# Side-chain changes in an antibody Fv modelled against the copper chaperone CopZ

A helix lying beside a β-strand poses a mixed chemical problem: a binder must cover nonpolar side chains while providing for the charged and polar groups among them. The target here, the copper chaperone CopZ from Gammaproteobacteria, presented such a surface.

Target sequence: MSSLQFNVQQMTCNNCVKHVTEALMAVAGVTDVQVSLEDSKVTVAGSADSAALISALDAAGYPAAAAGAHAGHTTCCGGCS

Starting Fv: VH: QVQLVQSGAEVKKPGSSVKVSCKASGGSFGGHIVSWVRQAPGQGLEWMGWIHPVFGLTNYAQKFQGRVIITADESSNTAYMELNSLKSEDTAVYYCAKYELILENGGRYTPVLVMDIWGQGTMVTVSS VL: DIVLTQTPLSLPVSLGDQASISCRSSQSLVNSSGNNVLHWYLQKPGQSPKLLIYKASDRFSGVPDRFSGSGSGTDFTLKISRVEAEDLGVYFCSQFLSNSILTFGAGTKLELK

A model of the two together, with the target as the first chain:
Amino acid sequence: MSSLQFNVQQMTCNNCVKHVTEALMAVAGVTDVQVSLEDSKVTVAGSADSAALISALDAAGYPAAAAGAHAGHTTCCGGCS
Amino acid sequence: QVQLVQSGAEVKKPGSSVKVSCKASGGSFGGHIVSWVRQAPGQGLEWMGWIHPVFGLTNYAQKFQGRVIITADESSNTAYMELNSLKSEDTAVYYCAKYELILENGGRYTPVLVMDIWGQGTMVTVSS
Amino acid sequence: DIVLTQTPLSLPVSLGDQASISCRSSQSLVNSSGNNVLHWYLQKPGQSPKLLIYKASDRFSGVPDRFSGSGSGTDFTLKISRVEAEDLGVYFCSQFLSNSILTFGAGTKLELK
């Protein structure tokens, strides 16, 4: 019944959308995935844990954070080594 | 065109385990999800679980949770399904199948997953 | 779990007959895009299953146009306008709306009278 939204980095093309979707769909409890390439966001429906989803995205090469966390002050385009 | 080639038939005793392989030939899995489906003699199809072979993420049908282990070796383009604690009811043909993701774009991308390529099947017979 | 109920379980036909196979879902199979994620597979004798129809009505590559799928929500139909010998086998409907759980109908055996 719940859905979770994530800001997803490195998602720049249609192949990225495919890979992100496949990684999320493999997580237990996921029932639907919607991807906005324009907004760099994914919405995941189901019972899957937020940490598991972020871990799956990171393992796929797409670092992600929950949308609406204080992400507006934490976005770093490669400066935080 | 990629083909899925499975290991040969097996005869097993109750209580033992079987591990069936599924190798992509003429290409690779291409990062696609691989599913395992079985069919007991004269029966319908029963989904067992799937794996994303690049990331090792798995999802198992509840009936098989705790008895099935699905793995993949990306470097060899091979997926495996291991079923433990075999019973006579596990006598079946075991198929692997590759998923294809069809992305619908009507303003946002949503997935449709289909099993477009199937292996030839592996007969596993469990008898005492 | 989403339960798929196929009817009939056995469908005896003569070559050239029209055949109709029903699949009913315990829940709506409409995803967030409005697509019916109900698929049909054919398993010919001695062969692996093969994809026939996806999204309720779209024919997969190489599938003859005598096959048509229809329906939405919970009730779906596969029709064969003129049965040929190569169409004999078991037809399965399948759903993947809940990506954690894939299910199949019990199958409909299309066989000669």

All structures and effects on binding were computed, so they are plausible estimates rather than measurements. Residues are numbered sequentially along each chain, not by an antibody convention. Each design was compared with its parent, the best design up to that point.

## Heavy-chain p.Arg108Thr

Heavy-chain Arg108, in CDR-H3, had no dependable contacts because the starting Fv could not be placed reliably on CopZ. The change p.Arg108Thr yielded a binder predicted to grip about as firmly as the parent, which was retained. Threonine only grazed target Gln34, probably too little to anchor the loop.

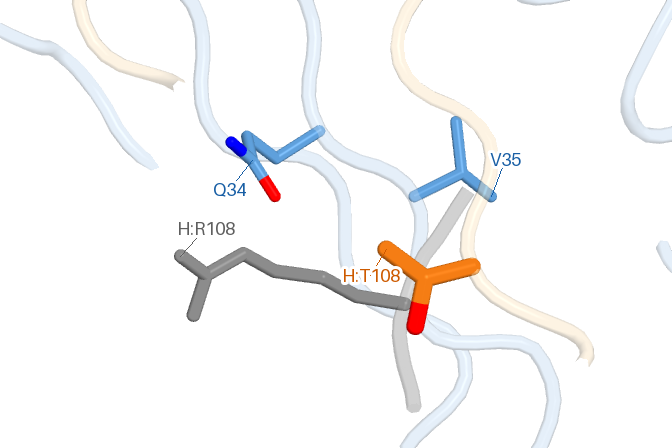
Heavy-chain p.Arg108Thr near target Gln34 and Val35, with the old side chain gray, the new one orange and target residues blue. The close-ups each come from a single predicted structure, whose polar contacts are dashed; the description keeps to bonds found in a majority of the models.

## Heavy-chain p.Leu113Met

The change p.Leu113Met replaced another CDR-H3 residue whose contacts were still undefined. Predicted binding strength seemed level with the parent's, and leucine stayed. The binding orientation remained uncertain, leaving no contacts from which to judge the more flexible methionine.

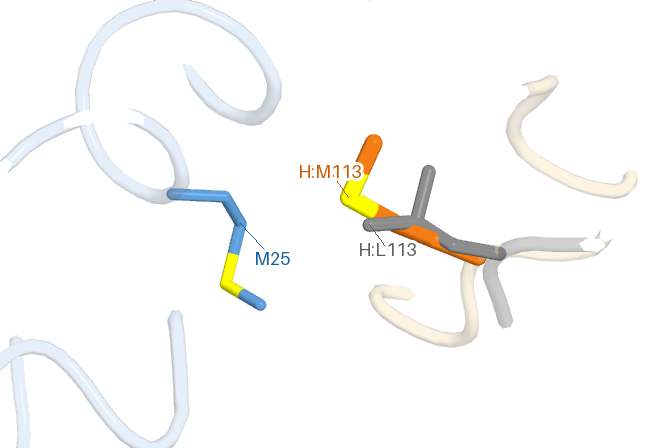
Heavy-chain p.Leu113Met near target Met25.

## Heavy-chain p.Ile33Lys

In CDR-H1, p.Ile33Lys put a positive charge in place of an isoleucine with no established partner. It was predicted to be favorable for binding and was carried forward. Lysine merely brushed target Met25. Attraction to nearby target Glu22 may have helped, although no salt bridge was seen.

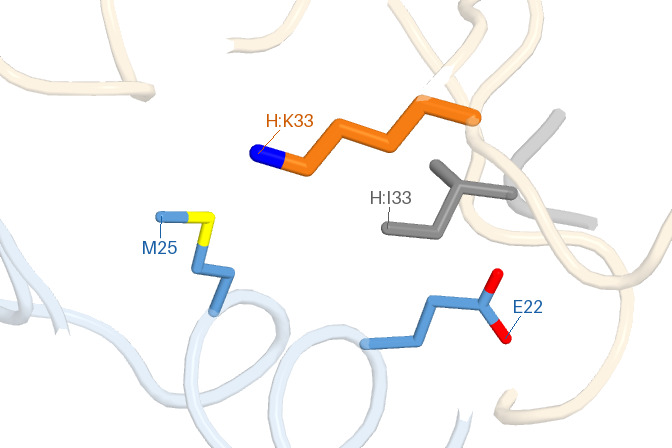
Heavy-chain p.Ile33Lys near target Glu22 and Met25.

## Heavy-chain p.Leu57Phe

Heavy-chain Leu57, in CDR-H2, lightly touched target Ala26. With p.Leu57Phe, the binder was expected to grip more firmly, and it became the parent. Phenylalanine made equally slight contact, while heavy-chain Tyr109 stopped packing against target Asn14. The contacts did not explain the gain.

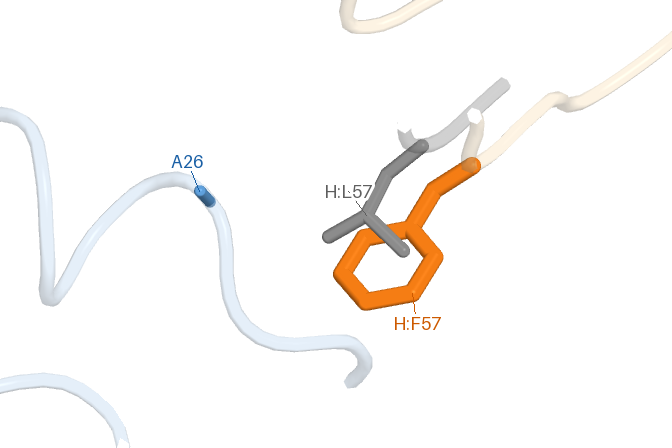
Heavy-chain p.Leu57Phe near target Ala26.

## Heavy-chain p.Tyr109Trp

Heavy-chain Tyr109, in CDR-H3, hydrogen-bonded to target Asn14, rested against Val17 and Leu37, and formed a backbone-to-backbone hydrogen bond with Val35. Computed binding strength for p.Tyr109Trp was higher than for the parent, and the change was kept.

Tryptophan preserved the backbone bond and lay against target Asn14, Val17 and Val35, while heavy-chain Pro111 gained contact with target Met25. The broader ring probably covered the surface between helix and strand well enough to outweigh the lost hydrogen bond to Asn14.

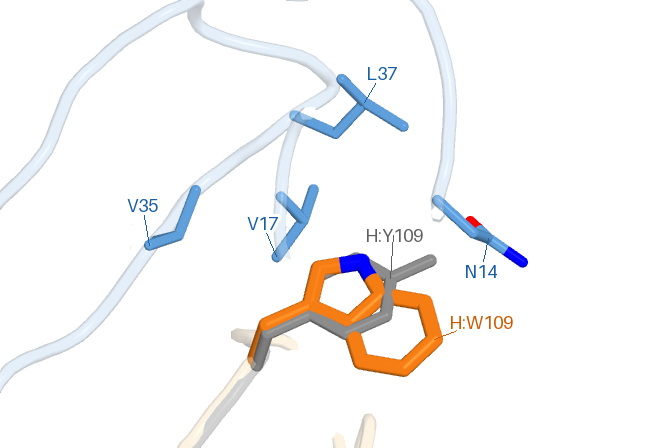
Heavy-chain p.Tyr109Trp near target Asn14, Val17, Val35 and Leu37.

## Heavy-chain p.Phe55Asp/p.Thr110Leu with light-chain p.Asn99Ile

Heavy-chain Phe55 (CDR-H2) covered target Ala26, and heavy-chain Thr110 (CDR-H3) skimmed target Val33 and Gln34. Light-chain Asn99 (CDR-L3) hydrogen-bonded to the backbone of target Met25 and Val30 and nestled against Met25 and Thr31. Replacing them with aspartate, leucine and isoleucine, respectively, was predicted to be strongly unfavorable, and the design was discarded.

The Fv could no longer be positioned with confidence. Isoleucine cannot reproduce an amide's hydrogen bonds, and aspartate is a poor partner for a methyl group, but no single change could be assigned the loss.

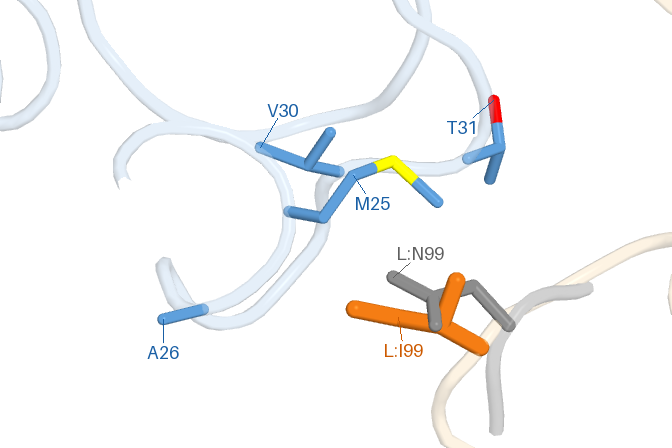
Light-chain p.Asn99Ile near target Met25, Ala26, Val30 and Thr31.

## Light-chain p.Ser33Tyr

Light-chain Ser33, in CDR-L1, hydrogen-bonded to target Asp32 through both backbone and side chain and lay against Gln34. The change p.Ser33Tyr gave a far weaker modelled grip and was dropped.

Tyrosine contacted target Asp32, Val33 and Gln34 but lost the hydrogen bonds. Heavy-chain Leu103 and Trp109 also lost contact with target Val17 and Val35, respectively. The ring was probably too bulky for this close polar fit and shifted the wider interface.

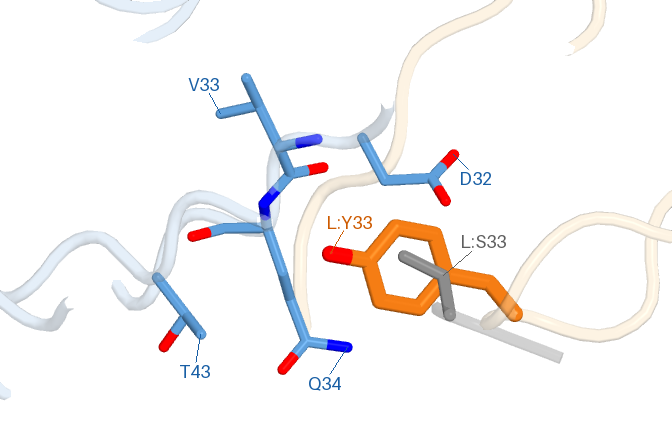
Light-chain p.Ser33Tyr near target Asp32, Val33, Gln34 and Thr43.

## Light-chain p.Leu97Val

Light-chain Leu97, in CDR-L3, made marginal contact with target Thr31. Predicted binding strength for p.Leu97Val seemed unchanged, so the parent stood. Valine touched Thr31 just as lightly, suggesting a peripheral position.

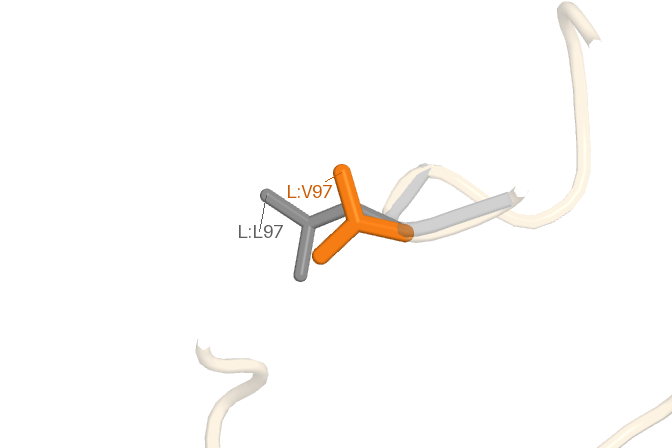
Light-chain p.Leu97Val, with no target residue close enough to be drawn.

## Heavy-chain p.Pro111Val

Heavy-chain Pro111, in CDR-H3, sat against target Thr21, Met25 and Val33. The change p.Pro111Val was predicted to be neutral and was not adopted. Valine retained Thr21 and Met25. Light-chain Ser32 gained a backbone hydrogen bond to target Asp32, while heavy-chain Arg108 lost its packing against target Gln34; these shifts may have balanced out.

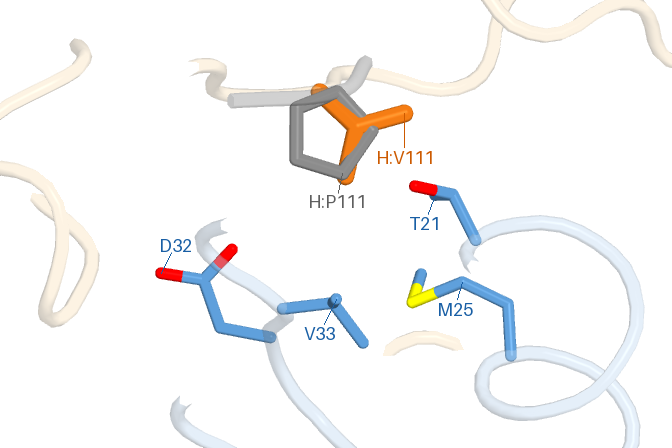
Heavy-chain p.Pro111Val near target Thr21, Met25, Asp32 and Val33.

## Heavy-chain p.Leu113Ile

Heavy-chain Leu113 now rested on target Met25. The change p.Leu113Ile yielded a binder expected to hold about as firmly as the parent, and leucine remained. Isoleucine kept the contact, as might be expected of an equally nonpolar isomer, although heavy-chain Pro111 lost its packing against target Met25 and Val33.

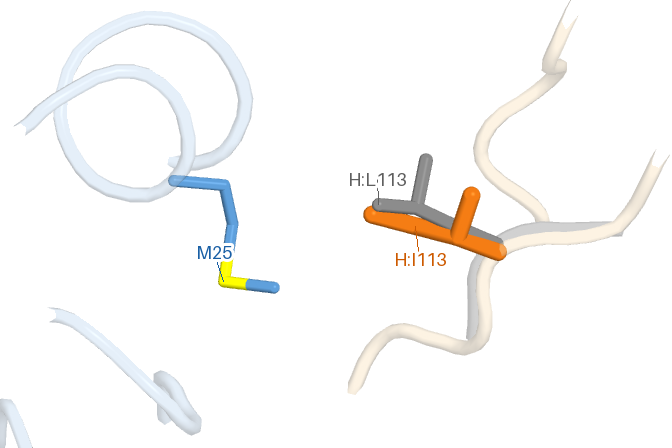
Heavy-chain p.Leu113Ile near target Met25.

## Light-chain p.Ser32His

Light-chain Ser32, in CDR-L1, hydrogen-bonded to target Asp32. Computed binding strength for p.Ser32His was level with that of the parent, which was kept. Histidine bonded to target Asp32 through the backbone, hydrogen-bonded to Gln34 and leaned against Asp32 and Ala45. The position apparently had room for a polar ring, but additional contacts brought no evident benefit.

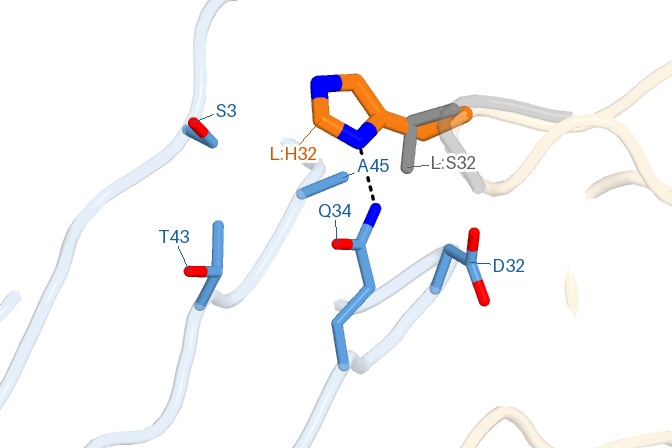
Light-chain p.Ser32His near target Ser3, Asp32, Gln34, Thr43 and Ala45.

## Heavy-chain p.Phe55Leu

The change p.Phe55Leu replaced the ring covering target Ala26 with a smaller nonpolar group. It was modelled as neutral for binding and was not taken forward. Leucine scarcely reached Ala26, so close aromatic packing there seemed dispensable.

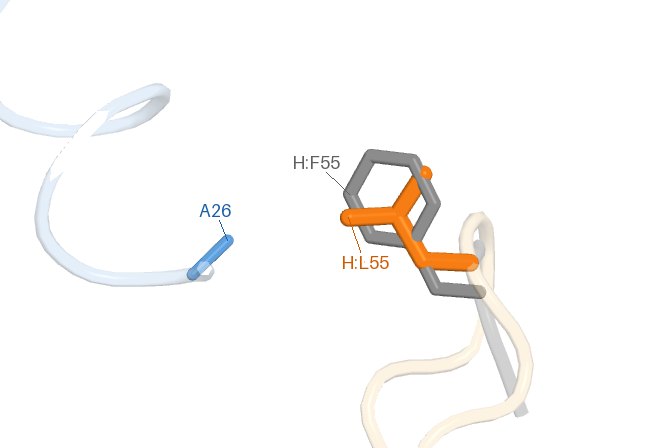
Heavy-chain p.Phe55Leu near target Ala26.

## Heavy-chain p.Arg108Gln

In the parent, heavy-chain Arg108 lay along target Gln34. With p.Arg108Gln, the predicted grip was about as firm, and arginine was retained. Glutamine made only glancing contact with target Gln34, Val35 and Ser36. As with threonine earlier, removing the positive charge appeared to cost little.

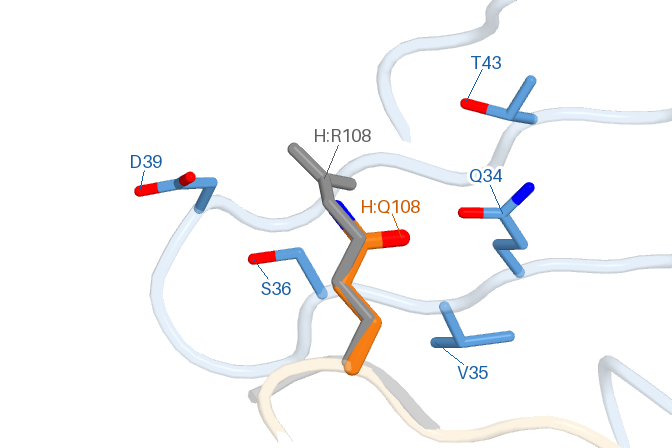
Heavy-chain p.Arg108Gln near target Gln34, Val35, Ser36, Asp39 and Thr43.

## Heavy-chain p.Phe57Ile/p.Gly107Ile/p.Trp109Tyr

Heavy-chain Phe57 grazed target Ala26, Gly107 in CDR-H3 had no persistent partner, and Trp109 covered target Asn14, Val17 and Val35. Predicted binding strength for p.Phe57Ile/p.Gly107Ile/p.Trp109Tyr was far lower than for the parent, and the design was set aside.

Heavy-chain Ile57 and Ile107 brushed target Ala26 and Glu38, respectively. Tyrosine kept tryptophan's partners and backbone bond and added a hydrogen bond to Asn14, so the contacts did not account for the decline. Two previously favored residues had been removed, and replacing glycine may have strained the loop, but these effects could not be separated.

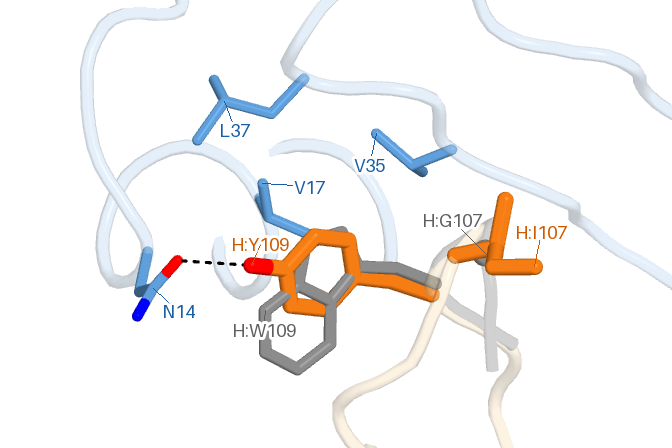
Heavy-chain p.Trp109Tyr and p.Gly107Ile with target Asn14, Val17, Val35 and Leu37.

## Heavy-chain p.Pro111Gly

The change p.Pro111Gly removed the ring that met target Thr21, Met25 and Val33. It was computed to be neutral, and proline stayed. Glycine only skimmed target Met25, Asp32 and Val33. Heavy-chain Leu101 gained packing against target Met25 as light-chain Asn99 lost it, and light-chain Ser32 and heavy-chain Arg108 shifted contacts as they had with valine. Neighboring residues seemed able to compensate.

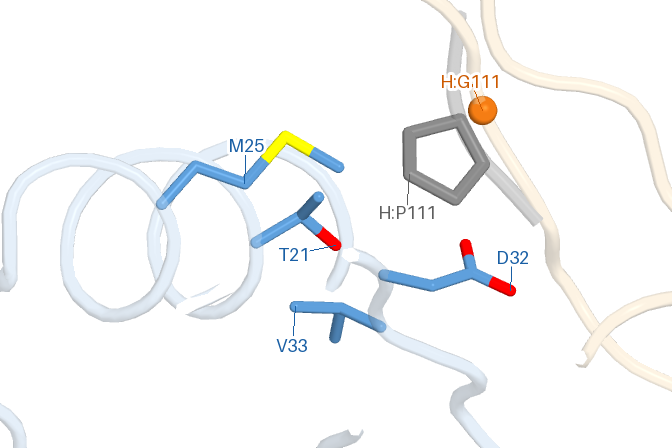
Heavy-chain p.Pro111Gly near target Thr21, Met25, Asp32 and Val33.

## Heavy-chain p.Trp109Thr

The change p.Trp109Thr put a small polar residue in place of the ring spanning target Asn14, Val17 and Val35. The resulting binder was predicted to grip far less firmly and was discarded.

Threonine made faint contact with target Val33, Gln34 and Val35, the backbone bond disappeared, and heavy-chain Arg108 lost its packing against target Gln34. A large ring was probably needed both to reach the helix and to hold the loop against the strand.

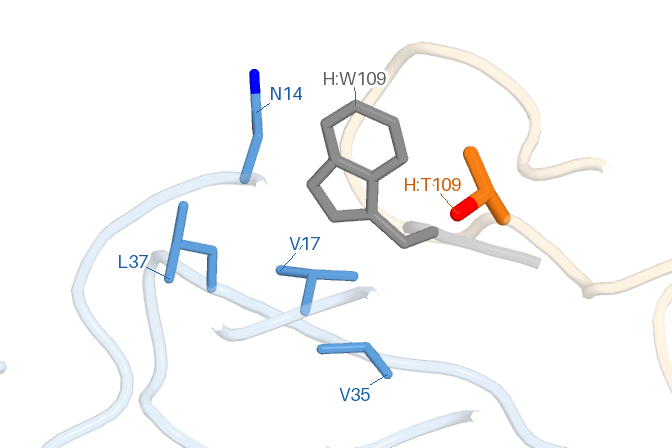
Heavy-chain p.Trp109Thr near target Asn14, Val17, Val35 and Leu37.

## Heavy-chain p.Arg108Val/p.Leu113Phe with light-chain p.Ser98Asp

Heavy-chain Arg108 and Leu113 contacted target Gln34 and Met25, respectively, while light-chain Ser98 (CDR-L3) lightly touched target Val30 and Thr31. With valine, phenylalanine and aspartate in their places, computed binding strength was higher, and this design became the parent.

Valine lay against target Gln34 and Ser36, phenylalanine covered Met25, and aspartate remained as peripheral as serine. The gain came despite the loss of a salt bridge between heavy-chain Glu100 and target Lys18, and of heavy-chain Pro111's packing against target Met25. Valine's preference for extended backbones and the affinity of aromatic rings for methionine were plausible contributors, but none of the changes was tested alone.

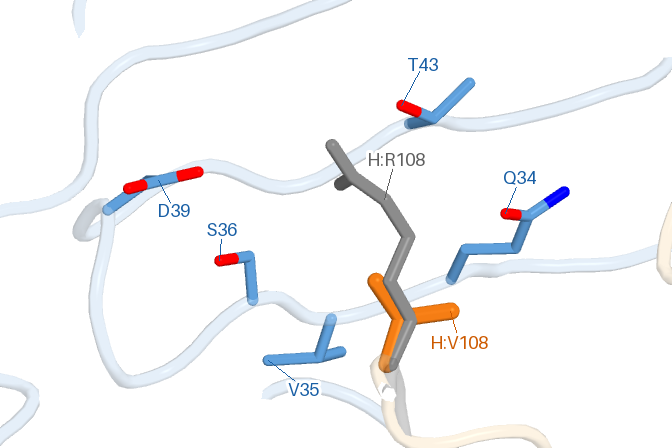
Heavy-chain p.Arg108Val near target Gln34, Val35, Ser36, Asp39 and Thr43.

## Heavy-chain p.Pro111Ser

In the new parent, heavy-chain Pro111 rested on target Thr21. The change p.Pro111Ser was predicted to be neutral and was not kept. Serine grazed target Thr21, Asp32 and Val33. The salt bridge to target Lys18 returned, perhaps offsetting the packing lost by heavy-chain Leu101, Leu103 and Val108 against target Glu22, Thr21 and Ser36, respectively.

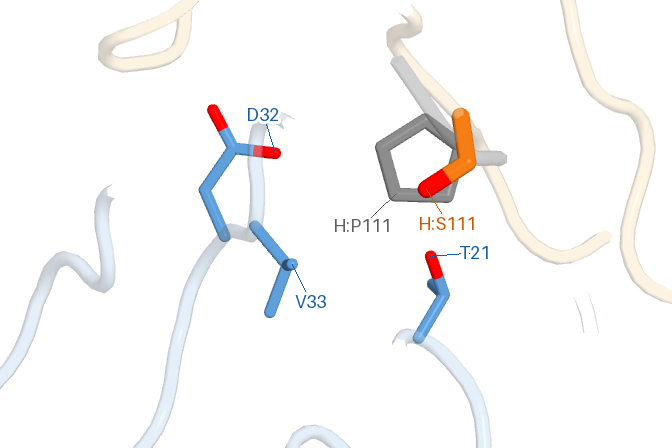
Heavy-chain p.Pro111Ser near target Thr21, Asp32 and Val33.

## The resulting Fv and the preferences of the site

The best design combined heavy-chain p.Ile33Lys/p.Leu57Phe/p.Arg108Val/p.Tyr109Trp/p.Leu113Phe with light-chain p.Ser98Asp. It was predicted to bind far better than the starting Fv, with a confidently modelled interface.

Final Fv: VH: QVQLVQSGAEVKKPGSSVKVSCKASGGSFGGHKVSWVRQAPGQGLEWMGWIHPVFGFTNYAQKFQGRVIITADESSNTAYMELNSLKSEDTAVYYCAKYELILENGGVWTPVFVMDIWGQGTMVTVSS VL: DIVLTQTPLSLPVSLGDQASISCRSSQSLVNSSGNNVLHWYLQKPGQSPKLLIYKASDRFSGVPDRFSGSGSGTDFTLKISRVEAEDLGVYFCSQFLDNSILTFGAGTKLELK

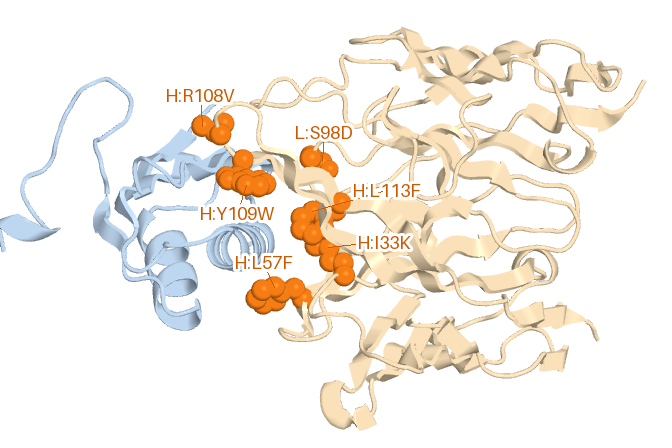
The whole final complex, with the target pale blue, the binder pale orange and side chains that differ from the start as orange spheres.

The predictions favored a large aromatic residue, preferably tryptophan, at heavy-chain 109, covering target Asn14, Val17 and Val35 while its backbone bonded to Val35. Nonpolar side chains lined the helix: heavy-chain Leu101 and Leu103 spanned target Val17, Lys18, Thr21 and Glu22, and heavy-chain Phe113 and Phe55 met target Met25 and Ala26. Heavy-chain His32 hydrogen-bonded to target Glu22, and His52 also contacted target Ala26. Heavy-chain Lys33 and Phe57 were favored for reasons that remained unclear.

On the light chain, the models favored compact hydrogen-bonding residues: Ser33 against target Asp32, supported by light-chain Asn31 and Ser32, and probably Asn99 against the backbone of target Met25 and Val30. Heavy-chain 108 and 111 and light-chain 32 and 97 tolerated the alternatives tried. The predictions argued most clearly against a small residue at heavy-chain 109 or a bulky ring at light-chain 33, and more tentatively against charge at heavy-chain 55, branching at heavy-chain 107 or loss of the amide at light-chain 99.